The surface that the nanobody covered on its target, a response regulator receiver modulated metal dependent phosphohydrolase from Staphylothermus, consisted of β-strands and neighbouring helices, with hydrophobic side chains lying beside charged ones. All structures and effects on binding described here were computed by a predictive model, and none was measured.

The target sequence was: MSNNIVMITINDKGYVTPLDKASKIAIYDASKHVVIEELKNPYKEGFWILEEVFDKYDPAIIITGEISEELAYDVEENGVKVYVAKPHKIHDLIRDLFL

The starting nanobody sequence was: QVQLAETGGGLVQPGGARTLSCAASESVSSFLFIGWYRQAPGKPRELVAEIQRDGYLNYGDSLKGRFTISRDNAANTVNLQMNNLAPEDTALYYCNAFRVRRSPLPEYWGQGTQVTVSS

This is the structural model for those sequences.
């Protein structure tokens, strides 16, 4: 199956937010142009739990806000590309990048 | 199918400079990511520099300050200026581009261009 999964780290109001501060992760299917679910962001509980989320969804990309080079490196070591975005509403970001 | 073509490789003396160029068969501004990776013999492929669609730049951590990536929309190329080259910069340099809008996705690679820094 093709895998077009994009993770987007957001706050409770749906704004793109840094991975280490975001409350949620939206799971976006770029082939169907739909957010298929939203997860509570497990990052504060440990990076290894986020790695389990990467294993489950096999995302191509994570879209986040400002991120340290160290954290971006750790994410990219998991085969997930990091896209750094300015604070946007998630729907505006999806329109601008994917539609 | 996206095609990426690297030019600019070759032999360079330590302390020298070189510009690599990547020409793309589609607009270089249409990719979510476009940039350069490198692979030295016996080492894993690593990020050198890349440009996001919105212009954000990401460099390999040890390469900031010596390497500069830029996008030339008129020439439709992505260029890597490398300064103060050392033997550890010897590698095969690949142009890489990433898209999400089409299936199957998502990565395209050039054939690579060799940069060799002599001692």
């Amino acid at each position: 199956m093709s895998n077009n999964i994009v993770m987007i780290t957001i706050n409770d109001k749906g704004y793109v937010t840094p991975l280490d501060k975001a409350s949620k992760i939206a799971i976006y299917d770029a082939s169907k142009h739909v957010v298929i679910e939203e997860l509570k962001n497990p990052y504060k509980e440990g990076f290894w739990i986020l790695e389990e989320v990467f294993d489950k969804y096999d995302p191509a990309i994570i879209i986040t806000g400002e991120i340290s080079e160290e954290l971006a490196y750790d994410v990219e070591e998991n085969g997930v590309k990091v896209y750094v975005a300015k604070p946007h509403k998630i729907h505006d970001l999806i329109r601008d990048l994917f539609l | 199918q996206v095609q990426l073509a690297e030019t600019g490789g070759g032999l360079v003396q330590p302390g020298g400079a070189r510009t690599l160029s990547c020409a793309a068969s589609e607009s270089v501004s249409s990719f979510l990511f476009i940039g350069w990776y490198r692979q030295a013999p016996g080492k894993p492929r690593e990020l050198v520099a890349e440009i996001q669609r919105d212009g954000y730049l990401n460099y390999g951590d040890s390469l900031k300050g010596r390497f500069t990536i830029s996008r030339d929309n008129a020439a439709n190329t992505v260029n890597l200026q490398m300064n103060n080259l050392a033997p550890e910069d010897t590698a095969l340099y690949y142009c890489n581009a990433f898209r999400v809008r089409r299936s199957p996705l998502p990565e395209y690679w050039g054939q690579g261009t060799q940069v060799t820094v002599s001692s």

Residues were numbered sequentially along each chain, without an antibody numbering scheme. At the outset, binder L32, F33, F98 and V100 gathered around target I61, binder Q52 and Y56 lay against target V84, and binder Y37 and E50 made polar contacts with target K81. Each mutant carried substitutions in the binder and was compared with the reference, the best design up to that point, from which it was made.

The mutant Q52→W had a lower predicted affinity than the reference. In CDR2, Q52 had rested on target Y83 and V84 and hydrogen-bonded to the V84 backbone. The mutant could not be placed reliably, so it could only be inferred that a bulky indole was a poor replacement for an amide bound to the strand.

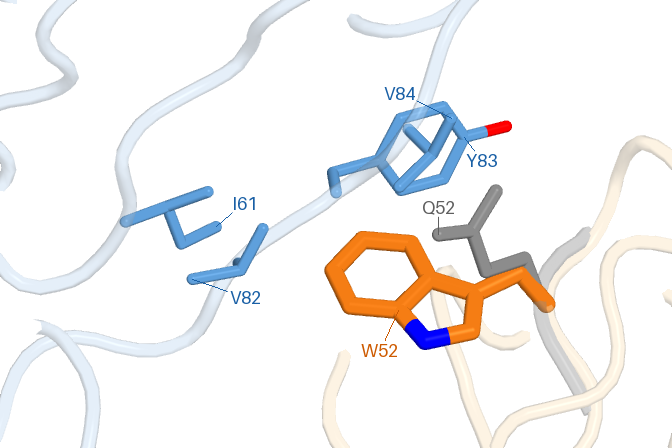
Q52→W is laid onto the earlier pose beside target I61, V82, Y83 and V84, with the old side chain gray, the new one orange and target residues blue. Dashes in these pictures mark polar contacts in a single prediction; the description keeps to bonds found in a majority of the models.

Modelled engagement of the target intensified with E50→D/N58→K, and this CDR2 mutant became the reference. D50, like the glutamate, formed a salt bridge with target K81 while lying near the like-charged E76. Whereas N58 had only grazed target E76, the longer, cationic K58 paired with it, and also lay against target V82 and hydrogen-bonded to its backbone. Binder Y37 gained a hydrogen bond to E76. Better charge complementarity was a plausible cause, although the two substitutions were not separated here.

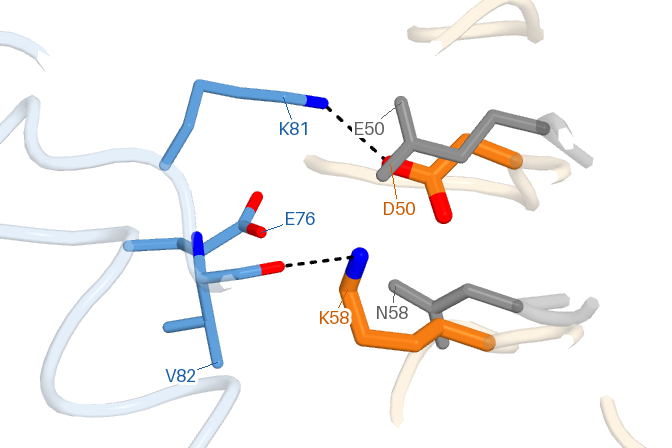
E50→D/N58→K is shown with target E76, K81 and V82.

Introducing Y56→P was predicted to lower binding sharply. The CDR2 tyrosine had covered target V84, whereas proline made no lasting contact, and the links from binder Y37 to target E76 and binder K64 to target E69 disappeared. Besides removing an aromatic surface, proline may have distorted the backbone.

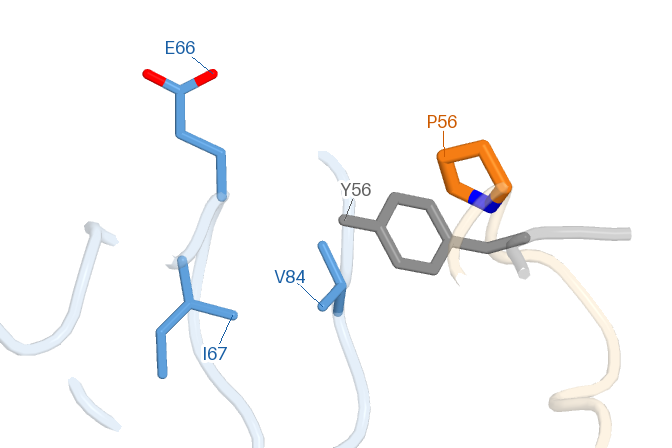
Y56→P is shown with target E66, I67 and V84.

The K58→S substitution compromised computed affinity. Serine, short and uncharged, kept neither the salt bridge to target E76 nor the contacts with V82, and binder Y37 and K64 again lost their acidic partners. Gains at binder L32 and R53 did not compensate, which supported a contribution from the lysine itself.

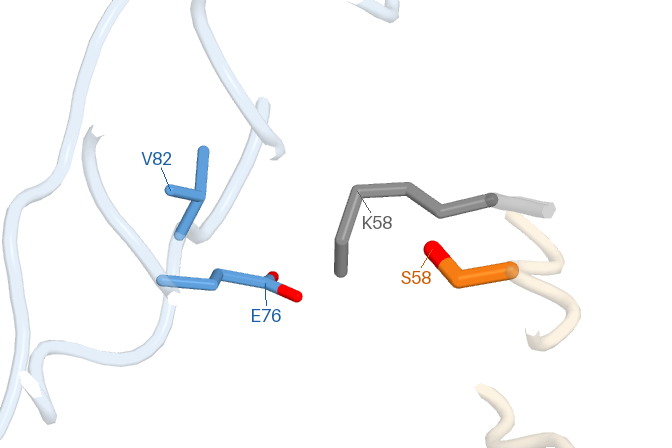
K58→S is shown with target E76 and V82.

Introduced into the reference, K58→Y/P106→I was a large setback for predicted binding. Y58 exchanged the contacts with target E76 and V82 for packing against V84, while in CDR3 I106 lost the proline's faint contact with target S2 and N3. The pose shifted, bringing framework P44 onto target Y73 and separating binder D50 from target K81. Loss of the lysine probably contributed.

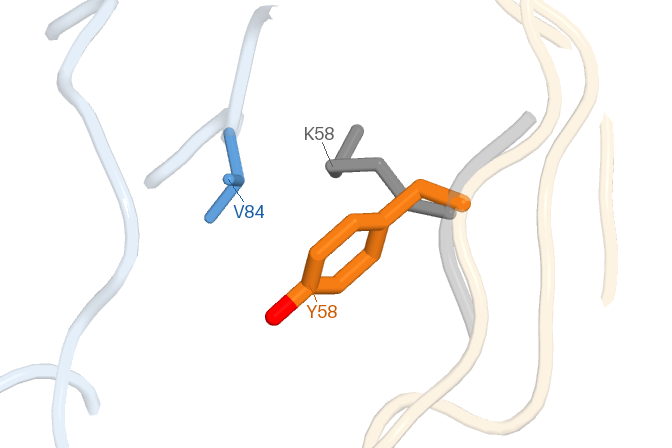
K58→Y is shown with target V84, with the old binder laid onto the new pose.

F33→G/V100→M was expected to leave binding about unchanged, and was not retained. Glycine removed the CDR1 ring that had spanned target I61, K81, V82 and Y83. In CDR3, however, M100 reached target I61, I63, Y83, L97 and F98, where valine had met only F98. The salt bridges of binder D50 and K58 were lost, while binder N96 and E107 approached target K81. The flexible methionine may have replaced some of the missing hydrophobic packing.

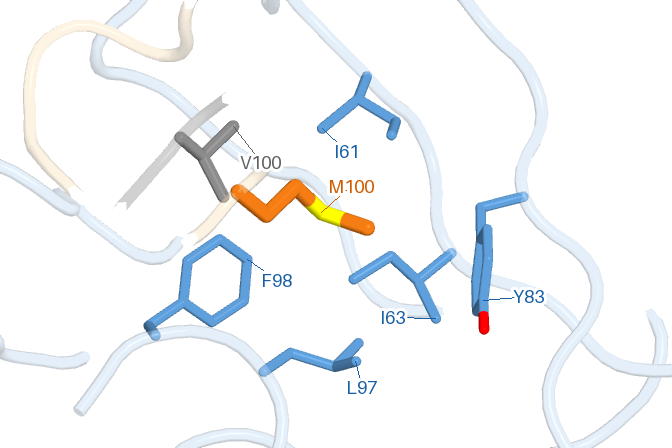
V100→M is shown with target I61, I63, Y83, L97 and F98.

For the mutant F33→I/Q52→F, predicted affinity fell far below that of the reference. It lacked both the ring over target I61 and Y83 and the amide bound to the target V84 backbone. No dependable pose emerged to show which loss mattered more.

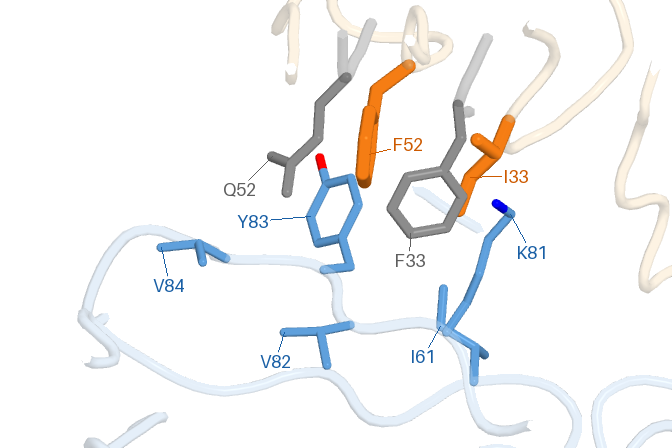
F33→I/Q52→F is shown with target I61, K81, V82, Y83 and V84.

Computed engagement waned greatly with F33→W/D54→Y. W33 retained target I61 and K81 but lost V82 and Y83. In CDR2, Y54 reached target A85 and K86, where aspartate had merely brushed Y83 and V84. Binder Y37 lost its hydrogen bonds to target E76 and K81, suggesting that one or both larger rings disturbed the fit.

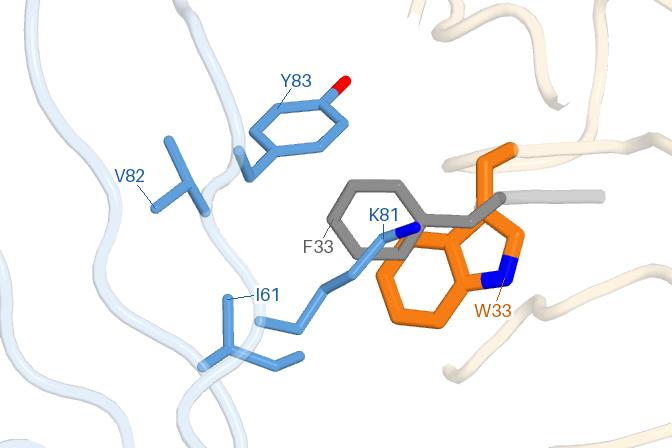
F33→W is shown with target I61, K81, V82 and Y83.

Introducing F33→Y/Q52→E lowered modelled binding severely, and the resulting pose was too uncertain to interpret. The tyrosine added a hydroxyl to a ring that had occupied a largely apolar site. Glutamate, unlike glutamine, could not ordinarily donate a hydrogen bond to the target backbone. Either change might have been responsible.

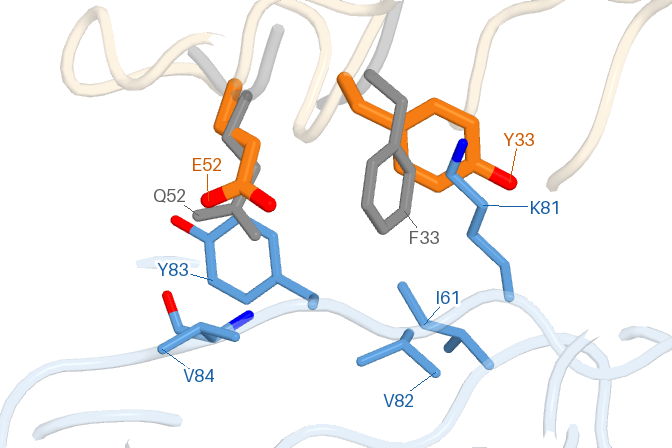
F33→Y/Q52→E is shown with target I61, K81, V82, Y83 and V84.

The R53→K/P104→L substitutions boosted predicted affinity and were carried forward. Their own contacts explained little: in CDR2, K53 lost the arginine's marginal contact with target D96 and L97, and in CDR3, L104 skimmed target N4 instead of S2. The neighbouring L105, however, settled against target F98, while binder K64 lost its salt bridge to target E69. Removing the proline may have let CDR3 rearrange, but neither substitution was tested alone.

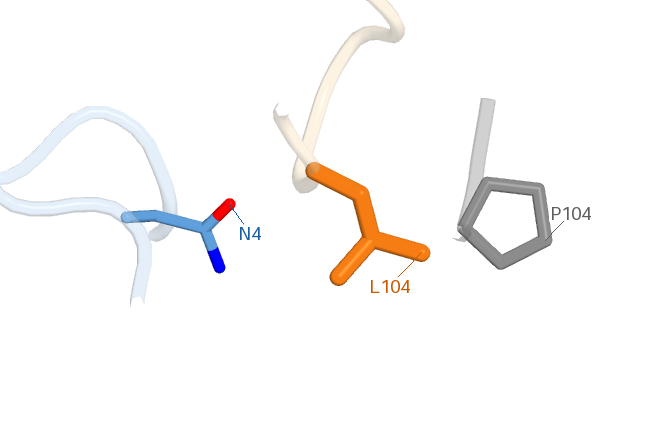
P104→L is shown with target N4, with the old binder laid onto the new pose.

In this new reference, D54→S was a setback for computed binding. Where aspartate had scarcely reached target Y83 and V84, S54 made a backbone hydrogen bond to Y83. Other contacts also formed, but they may have been outweighed by the loss of hydrogen bonds from binder Y37 to target E76 and binder E46 to target Y73, and of Q52 packing against target V84.

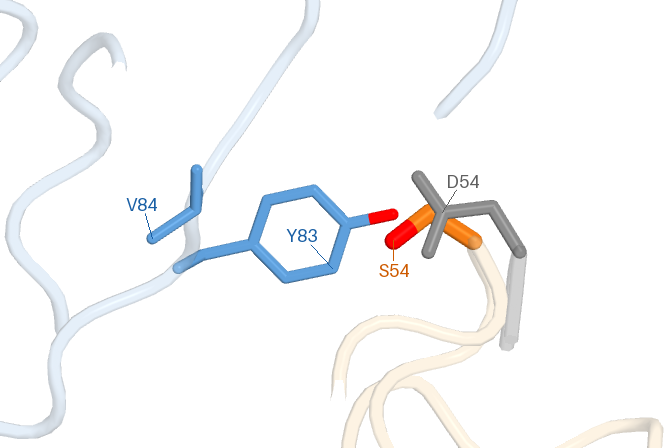
D54→S is shown with target Y83 and V84.

F98→L was expected to strengthen binding, and it entered the reference. The smaller CDR3 side chain kept the phenylalanine's contacts with target I61 and K81. That lysine changed partners, leaving binder D50 for a hydrogen bond with binder N96 and a salt bridge with binder E107. Leucine plausibly made room for this arrangement while preserving hydrophobic packing.

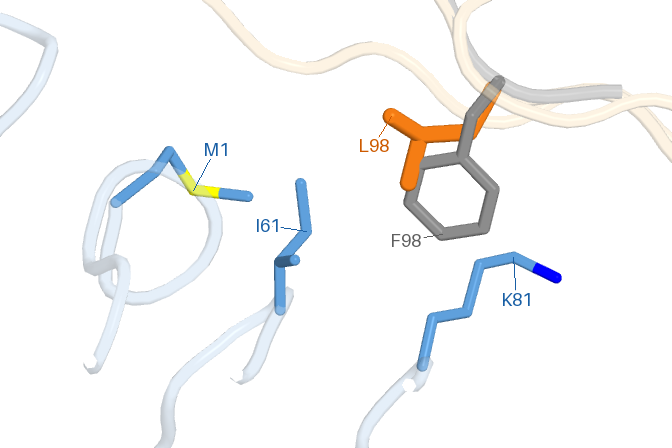
F98→L is shown with target M1, I61 and K81.

The mutant D50→E, which restored the starting residue, showed decreased predicted affinity. Glutamate regained the salt bridge to target K81 but remained near target E76, and contacts from binder E46 to target Y73 were lost, as was K58 packing against target V82. The shorter acid thus appeared to fit this background better, even without a salt bridge.

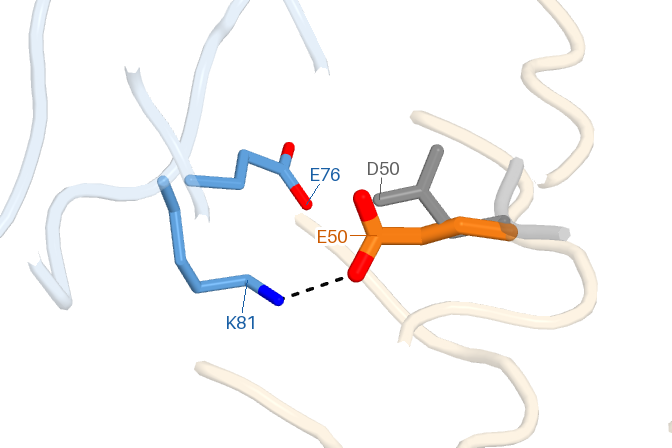
D50→E is shown with target E76 and K81.

Modelled engagement persisted essentially unchanged with F31→M/D54→N, and the reference was kept. Neither residue at CDR1 position 31 held a stable contact. N54 lay against target Y83 and hydrogen-bonded to the V84 backbone, improving on the aspartate's slight contact, but binder L98 and L105 lost packing with target I61 and A30, respectively.

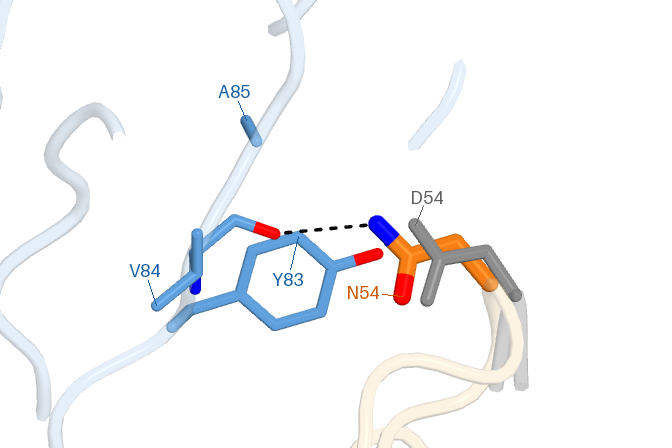
D54→N, from F31→M/D54→N, is shown with target Y83, V84 and A85.

Introducing D54→N/R101→I left predicted binding at about the same level. N54 made the same new contacts, and CDR3 position 101 had no consistent partner as either arginine or isoleucine. Binder L105 gained a backbone hydrogen bond to target N4, but both it and L98 withdrew from target I61, perhaps offsetting the gains.

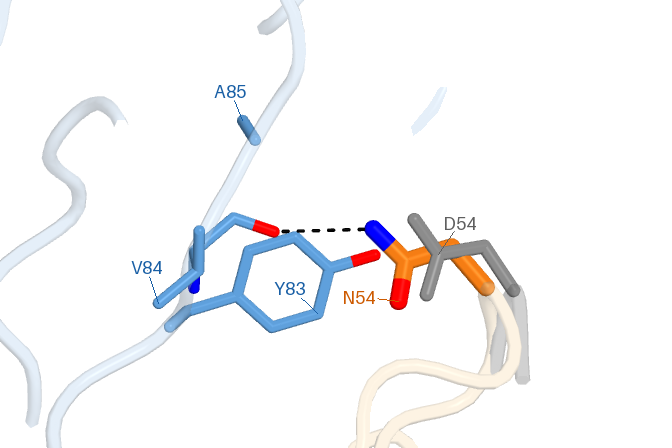
D54→N, from D54→N/R101→I, is shown with target Y83, V84 and A85.

The P106→Q substitution spared computed affinity without improving it. Neither side chain at this CDR3 position engaged the target steadily. Nearby contacts appeared simply to be traded, with binder S103 and L104 reaching target F98 and S31 as binder L98 and L105 left target I61 and A30.

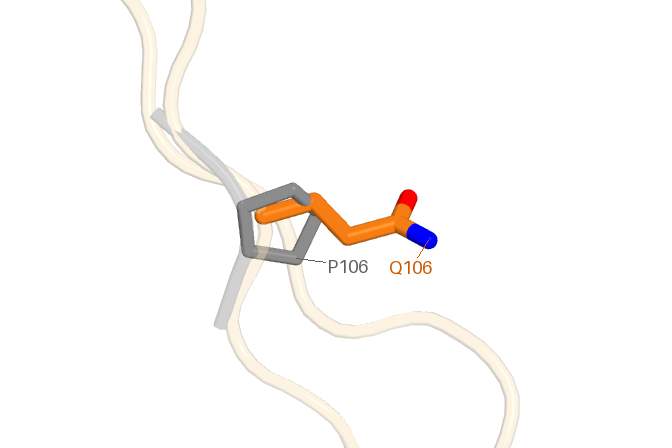
P106→Q is shown with no target residue close enough to be drawn.

Introduced alone, D54→N was a neutral change for predicted binding. The amide again contacted target Y83 and the V84 backbone, while binder L105 lost target A30. An added hydrogen bond was therefore not enough to displace the reference.

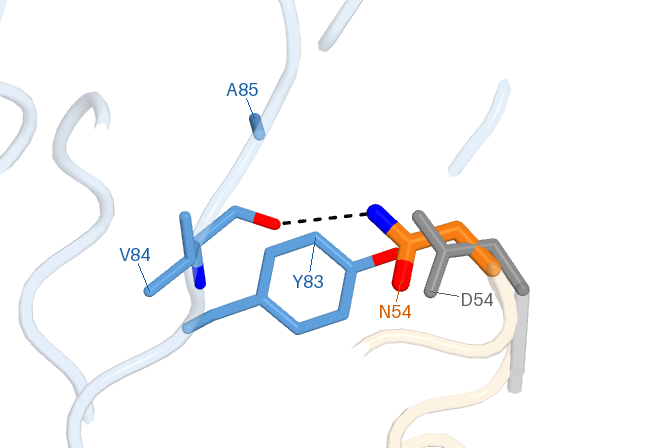
D54→N is shown with target Y83, V84 and A85.

The best design overall carried E50→D/R53→K/N58→K/F98→L/P104→L. It was predicted to bind far better than the starting nanobody, and its interface was modelled with confidence.

Its sequence was: QVQLAETGGGLVQPGGARTLSCAASESVSSFLFIGWYRQAPGKPRELVADIQKDGYLKYGDSLKGRFTISRDNAANTVNLQMNNLAPEDTALYYCNALRVRRSLLPEYWGQGTQVTVSS

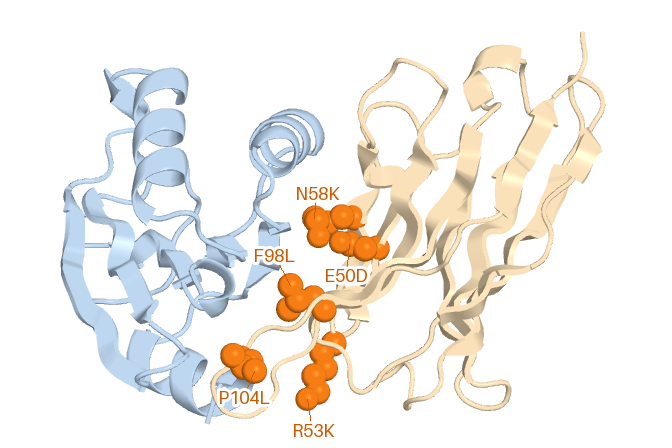
The final complex is shown with the target pale blue, the binder pale orange and the side chains that differ from the start as orange spheres.

Taken together, the predictions favoured a binder that covered the hydrophobic patch of target I61, Y83 and F98 while hydrogen-bonding to the strand backbone at V82 and V84. The cover came from binder L32, F33, L98, V100 and L105, with leucine preferred to phenylalanine at position 98. Along the strand, the favoured binder residues were the amide of Q52, the aromatic ring of Y56 and the long, cationic K58, which also paired with target E76. Around this core, binder Y37, N96 and E107 supplied polar partners for target K81, binder E46 met target Y73, and aspartate suited binder position 50 better than glutamate.

The predictions disfavoured proline at binder position 56, serine at 54 and every mutant that replaced Q52 or K58. Mutants lacking F33 fared badly unless glycine there was accompanied by M100, although F33 was never changed alone. Asparagine at 54, methionine at 31, isoleucine at 101 and glutamine at 106 were tolerated in the combinations tried, but brought no predicted gain.